PatD, the heterocyst frequency control protein of Nostocaceae, offers a nanobody a helical surface of mixed chemistry. Methionine and aromatic side chains lie among arginines, glutamines and a glutamate, so a binder has to cover the greasy patches without stranding the polar groups beside them. All structures and outcomes here are computed, from an assessment of each predicted interface, and none is measured.

Target: MQNNDELINKSQTLLTQLKNIPNNQIKIEQLHQIQAELASLLPQIQFELTSARMDSRWDEASEYRQVYQECENALDSVRTAIFKSTIIGINQDNLTELQKILDEVKTASKTQQRIKLVMSSLRLVQKLLK

Starting nanobody: QVQLQESGGGLVQPGGSLRLSCAASGFLTKHDMDSWVRQAPEKGLEWVSTIQYIGSAKYYKDSVKGRFTVSRDNAKNTLYLQMNSLKPEDAAQYYCARFHIYDVSKSDEGGMLRGQGTQVTVSS

Predicted starting complex, target first:
């Protein structure tokens, strides 16, 4: 399994956990789990960025830098939610968007498609935690 | 300015071991990444291993998994590569490399800081 596959797999795991949250409510227990999953993505993104730079794949490097920034932003969002002891309901529109991303992951075969899906996943997490 | 200096290369027989060191003159931040890369004669630069700035995650090229171990000693500001069960295919000039995550350089350096390298030769 390539390292790019690891990023998309971790993103898929995170979204699947969110889809299966009881009563569609993100509580403190889920917030800590989300934080741990996001933190585990950072070194994978760092690796992909390094690999892209070394291969002179500059478009991918630019995209991975953006993915890294979105992951840091998502981590800031979850840390804020933990600090405020927030309970967050996941509305139907967000559940639909979540499922759409999960469906697209199943058929994404190209590296650029996978990077965009990881980005979409991170942005959805940020949206959920506002 | 950060400088990187590799050492520990040499000549070994197949199956032998070497430990490479990379001394850094500046401190690692959470936005810096350290990697080992190598270049064989007439070939391009090849990624070997990466370690996250706090040492919590380590990554390896498939062909070296189980044989190579990357590590870092933060007190000595030194990156290591333990190479076991060396094969002729591992012979190369080895470099440690440091990247800043948000550097946007588009040169052969690619925002990569590296040293002069250390030669690893594997011969029967």
């Amino acid at each position: 399994m390539q390292n790019n596959d690891e990023l998309i797999n971790k993103s898929q795991t995170l979204l699947t956990q969110l889809k299966n949250i009881p009563n569609n409510q993100i509580k403190i227990e889920q917030l800590h789990q989300i934080q741990a999953e996001l933190a585990s993505l950072l070194p994978q993104i760092q690796f992909e960025l390094t690999s892209a730079r070394m291969d002179s794949r500059w478009d991918e490097a630019s995209e991975y830098r953006q993915v890294y920034q979105e992951c840091e932003n998502a981590l800031d969002s979850v840390r804020t939610a933990i600090f405020k002891s927030t309970i967050i309901g996941i509305n139907q529109d967000n559940l639909t968007e979540l499922q759409k991303i999960l469906d697209e992951v199943k058929t994404a075969s190209k590296t650029q498609q996978r990077i965009k899906l990881v980005m979409s996943s991170l942005r959805l997490v940020q949206k959920l935690l506002k | 300015q950060v400088q990187l200096q590799e050492s520990g290369g040499g000549l070994v027989q197949p199956g032998g071991s070497l430990r490479l060191s990379c001394a850094a003159s500046g401190f690692l931040t959470k936005h810096d990444m350290d990697s080992w890369v190598r270049q064989a004669p007439e070939k391009g630069l090849e990624w070997v291993s990466t370690i996250q700035y706090i040492g919590s995650a380590k990554y390896y090229k498939d062909s070296v998994k189980g044989r190579f171990t990357v590590s870092r000693d933060n007190a000595k500001n030194t990156l290591y590569l333990q190479m076991n069960s060396l094969k002729p295919e591992d012979a190369a000039q080895y470099y440690c490399a440091r990247f800043h995550i948000y550097d946007v350089s588009k040169s052969d350096e690619g925002g990569m800081l590296r040293g002069q390298g250390t030669q690893v030769t594997v011969s029967s």

Numbering runs sequentially along each chain and follows no antibody scheme. Each mutant is made from, and compared with, the parent, meaning the best design so far.

I101V, in CDR3, is predicted to boost binding. Valine is one carbon smaller but keeps isoleucine's contacts with target Q46, L49 and Y68, while its backbone hydrogen bond moves from target R53 to R65. Binder H31 also switches partners, from target E72 to Y68. The shorter branched side chain may let the loop settle more easily. V101 is carried forward.

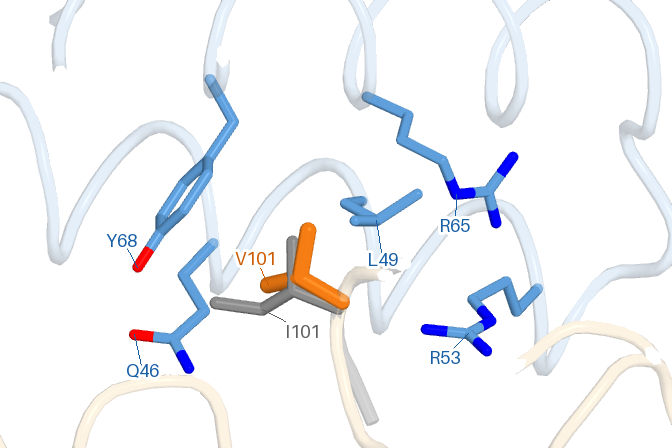
I101V beside target Q46, L49, R53, R65 and Y68, with the old side chain gray, the new one orange and target residues blue. Only one of the repeated predictions is pictured each time, with dashes for its possible hydrogen bonds; some don't hold up in repeat predictions, and the text doesn't count them.

For D34L, in CDR1, the predicted effect is positive. Neither side chain makes a lasting contact with the target, so the benefit is probably indirect, perhaps from a nonpolar residue supporting the loops better than a charged one. Binder H31 returns to target E72, and the V101 backbone to target R53. This mutant becomes the parent.

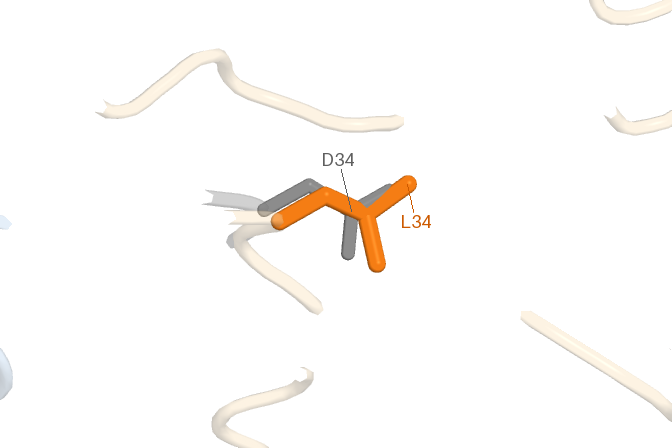
D34L, with no target residue near enough to be drawn.

Y102R, in CDR3, is expected to reduce affinity. The tyrosine lies against target R65, Y68 and Q69 and hydrogen-bonds to E72, whereas arginine only grazes Q69. No salt bridge to the glutamate appears, and a flexible cation seems a poor replacement for the ring. The parent stays.

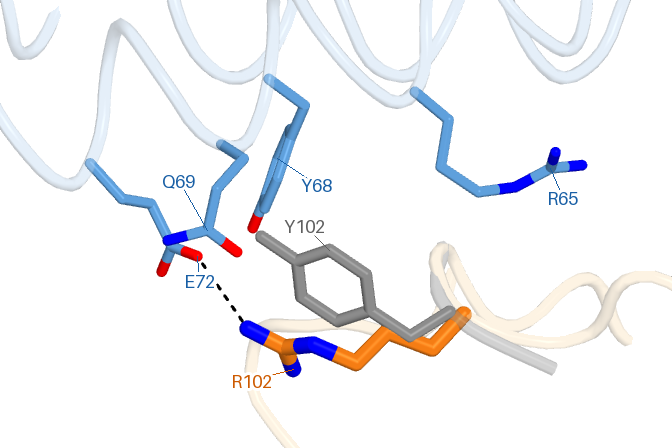
Y102R with target R65, Y68, Q69 and E72.

M33S/F99Y/Y102H/G110Q has a strongly negative predicted effect. In the parent, M33 of CDR1 covers target Q46 and F47. In CDR3, F99 rests on target T50, R53 and M54, Y102 reaches target E72, and the G110 backbone hydrogen-bonds to target R53. The mutant cannot be placed reliably on PatD, so its contacts are unknown and no single edit can be blamed. None is kept.

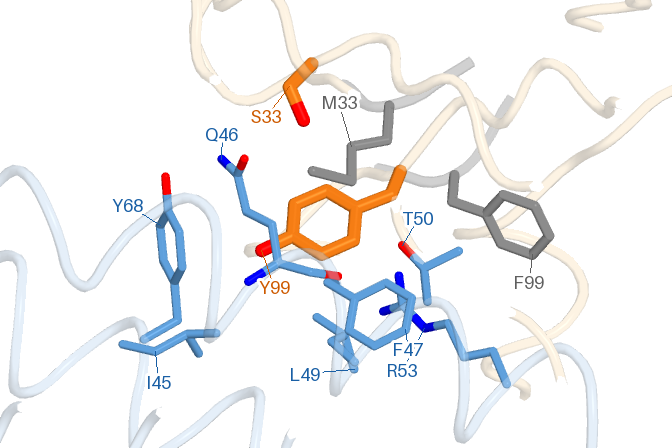
F99Y and M33S among target residues including Q46, F47, T50 and R53.

Q52N/V104T/D108L/G111A is expected to enhance affinity. N52 in CDR2 and T104 in CDR3 keep their predecessors' contacts, with target P43 and R65 respectively. Two CDR3 positions that had no steady partner now find one: L108 meets target M54, and A111 meets target W58. Framework V37 also closes on M54, Y102 adds a hydrogen bond to target Q69, and the backbone bond to target R53 passes from binder G110 to D103. Wider nonpolar coverage is a plausible cause, though this mutant alone cannot divide the credit. All four edits enter the parent.

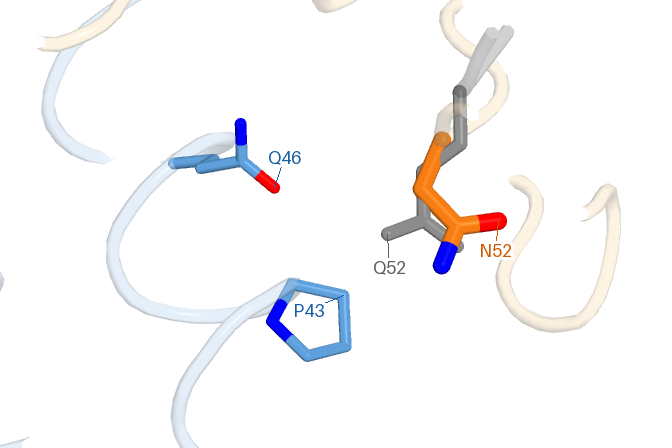
Q52N beside target P43 and Q46.

With L108I, predicted binding is essentially unchanged. Isoleucine sits against target M54 as leucine does, suggesting that either branching pattern serves at this size. The parent keeps leucine.

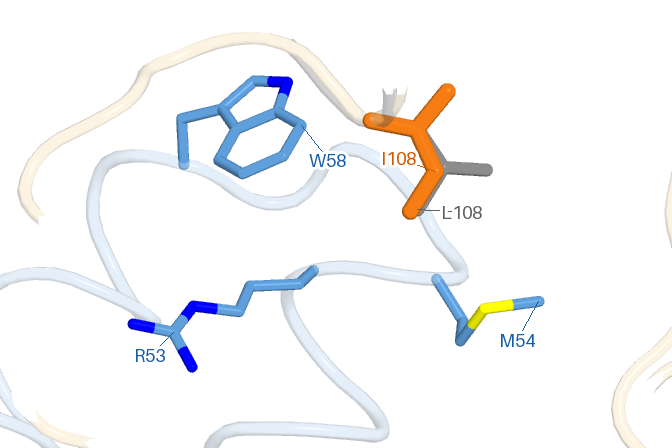
L108I with target R53, M54 and W58.

K106I/S107Y/L108F/A111V, all in CDR3, is predicted to diminish binding sharply. Positions 106 and 107 still only skim target W58, so their new side chains gain little contact. F108 stays on target M54, and V111 reaches target R53 as well as W58, while binder F99 loses its contact with R53. The added bulk may crowd this part of the interface. The set is dropped.

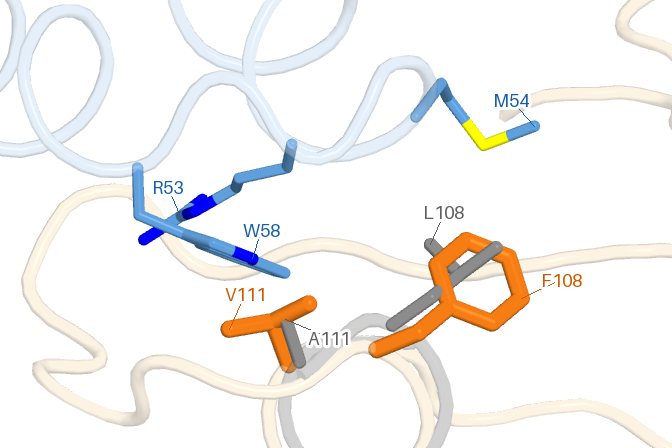
L108F and A111V near target R53, M54 and W58.

L108F alone has a negative predicted effect. Phenylalanine touches target M54 just as leucine does, so the contacts do not explain the loss, although a rigid ring may fit less well than an aliphatic chain. The penalty is smaller than in the preceding mutant, which suggests that the other edits there added harm. Leucine remains.

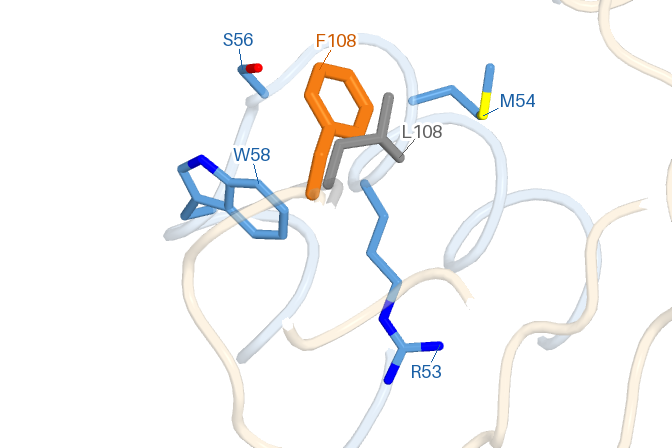
L108F with target R53, M54, S56 and W58.

L108D is expected to reduce affinity greatly. Restoring the starting aspartate gives up the contact with target M54 and leaves only glancing contact with target R53 and W58, with no salt bridge. A carboxylate is costly to bury against methionine. This reversal isolates position 108 and supports leucine as an important part of the earlier four-edit gain. The parent is retained.

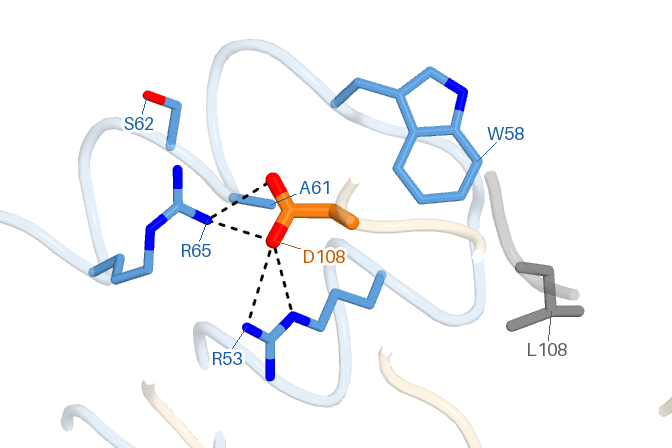
L108D, with the old binder laid onto the new pose, near target R53, W58, A61, S62 and R65.

For D32R/A57S/Y59L/V101I, the predicted effect is strongly negative. In CDR2, S57 loses alanine's contact with target P43, and L59 still meets target F47 but cannot make tyrosine's hydrogen bond to the P43 backbone. In CDR1, R32 finds no steady partner, and K30 loses both its salt bridge to target E72 and its backbone bond to target Q46. I101 keeps valine's contacts, although it was the less favored residue earlier. The damage appears to be spread over several loops, and the parent stands.

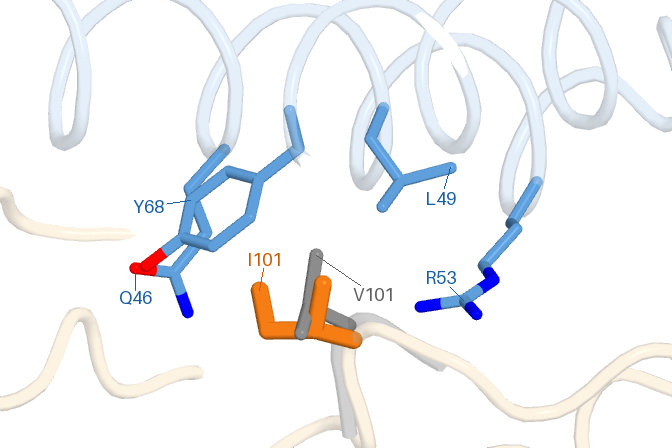
V101I against target Q46, L49, R53 and Y68.

K30Q/H31T/V101L/S105M is predicted to diminish binding by a wide margin. Q30 keeps the backbone bond to target Q46 but, being neutral, forfeits the salt bridge to target E72. T31 loses histidine's contacts with target Y68 and E72. L101 slips off target Q46, and binder Y102 no longer lies against target R65, Y68 and Q69, while position 105 remains peripheral. Both the loss of partners for the glutamate and a displaced CDR3 could contribute. These edits are discarded.

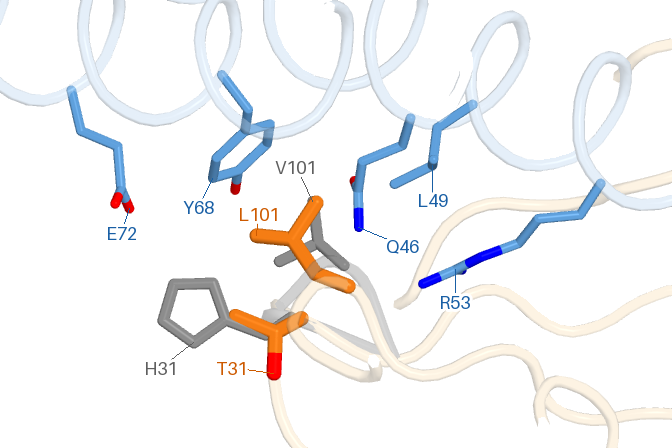
V101L and H31T with target Q46, L49, R53, Y68 and E72.

S35D/T50I/Y59G/S105T is expected to reduce affinity. Binder D35 now touches target M54, and binder I50, in CDR2, spreads over target F47, T50, S51 and M54. However, G59 loses the hydrogen bond to target P43 and most of the contact with F47. Binder M33 also leaves target F47 and A111 leaves target W58, while T105 changes little. The new contacts apparently fail to repay these losses, and one of them puts a charge against methionine. Nothing is carried forward.

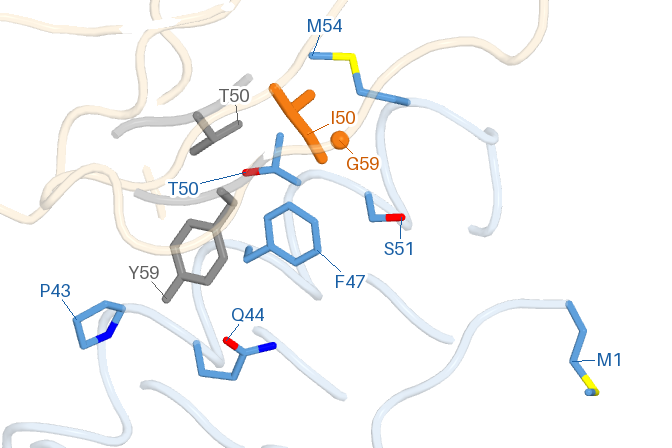
Binder edits T50I and Y59G with target residues including P43, F47, T50, S51 and M54.

Y102L is predicted to diminish binding. Leucine only brushes target R53, R65 and Q69, giving up the ring's close contacts and the hydrogen bonds to target Q69 and E72. Together with Y102R, this suggests that the site favors a flat ring with a polar tip over charge or greasiness alone. Tyrosine stays.

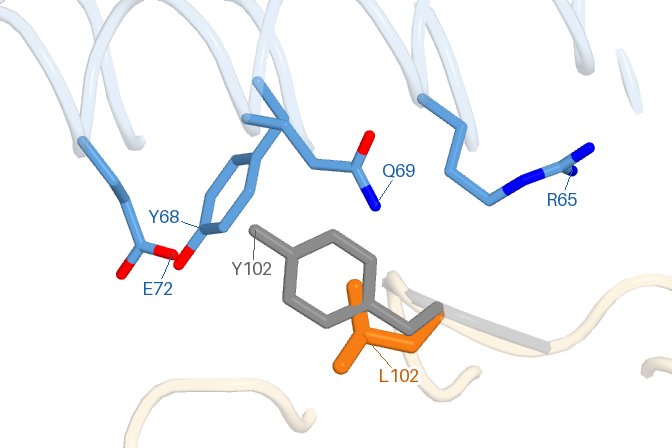
Y102L beside target R65, Y68, Q69 and E72.

A57S/Y102L/S105D/S107D has a large negative predicted effect. D105 forms salt bridges with target R53 and R65 and contacts target A61 and S62, yet L102 again lacks tyrosine's interactions, and binder T104 loses target R65. S57 still meets target P43, and D107 stays marginal. The salt bridges do not rescue this combination, and their value alone is untested. The parent is unchanged.

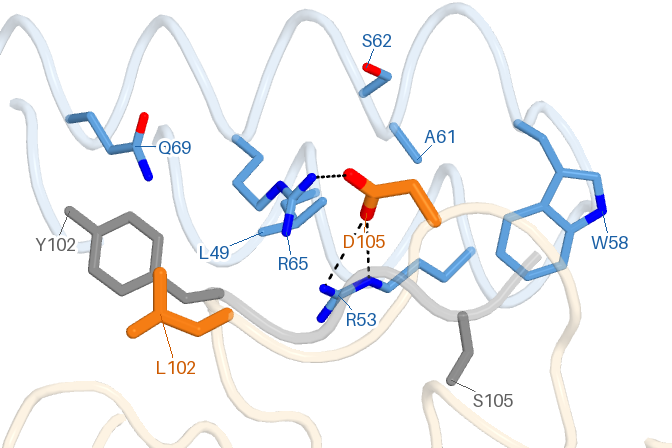
Y102L and S105D among target residues including R53, A61, S62, R65 and Q69.

T104V leaves expected affinity about where it was. Valine has threonine's shape and keeps its contact with target R65, so the hydroxyl seems dispensable. Binder K30 comes near the like-charged target R79, with no evident net cost. The parent keeps threonine.

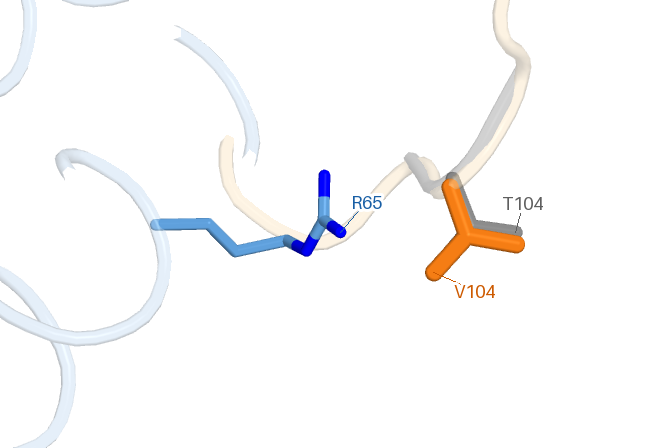
T104V next to target R65.

The predicted effect of K106D is neutral. Both side chains make only fleeting contact with target W58, and the tolerance of a charge reversal suggests that this position faces mostly solvent. The edit is not adopted.

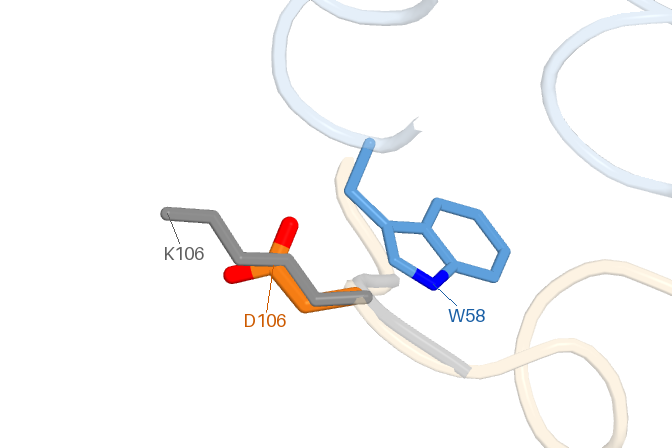
K106D near target W58.

T104E makes no appreciable difference to predicted binding. Glutamate rests against target R65 as threonine does, but forms no salt bridge with it. Placing opposite charges side by side does not guarantee a gain, and the parent stays.

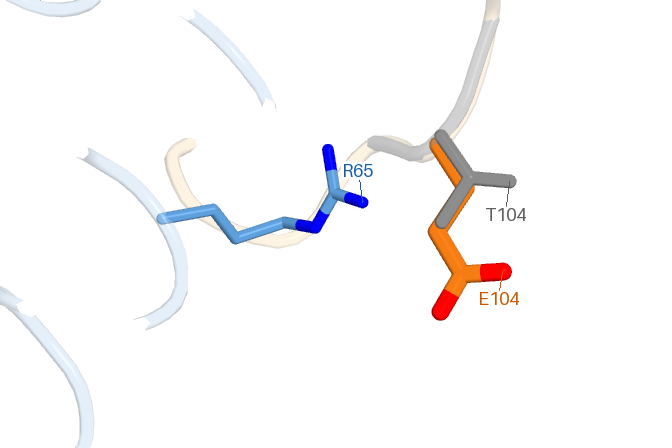
T104E next to target R65.

The best design of the series carries D34L/Q52N/I101V/V104T/D108L/G111A. It is predicted to bind far better than the starting nanobody, and its interface is modelled with confidence.

Final nanobody: QVQLQESGGGLVQPGGSLRLSCAASGFLTKHDMLSWVRQAPEKGLEWVSTINYIGSAKYYKDSVKGRFTVSRDNAKNTLYLQMNSLKPEDAAQYYCARFHVYDTSKSLEGAMLRGQGTQVTVSS

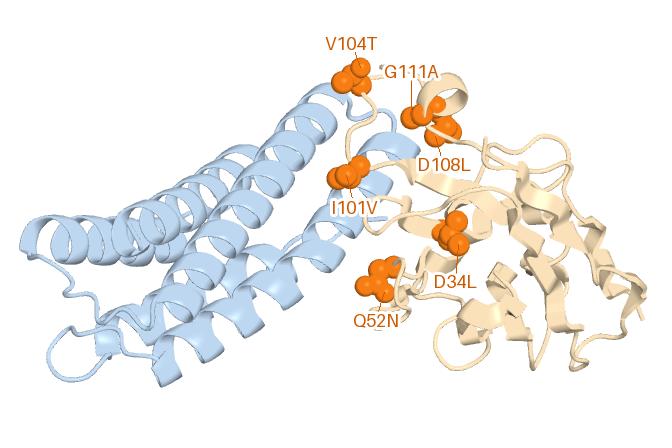
The whole final complex, with the target pale blue, the binder pale orange and the side chains that differ from the start as orange spheres.

Against this face of PatD, the predictions favor a CDR3 that combines closely fitted side chains with backbone hydrogen bonds. Binder F99 covers target T50, R53 and M54, while the backbone at binder positions 100, 101 and 103 engages R53. Position 101 does best with a compact valine against target Q46, L49 and Y68, and position 102 with a tyrosine that hydrogen-bonds to target Q69 and E72. Position 108 calls for leucine or isoleucine on target M54, with the small binder A111 on target W58 nearby.

Around that core, the favored design keeps K30 and H31 as partners for target E72, and M33, framework W47, N52, A57 and Y59 over the patch formed by target P43 and F47, although none of these was varied alone. Leucine is preferred to aspartate at binder position 34 despite making no steady target contact, and positions 104 and 106 tolerate the single edits tried. The predictions argue against aspartate or phenylalanine at 108, against arginine or leucine at 102, and against combinations that add bulk across 106 to 111 or gain new contacts while sacrificing binder Y59 or Y102.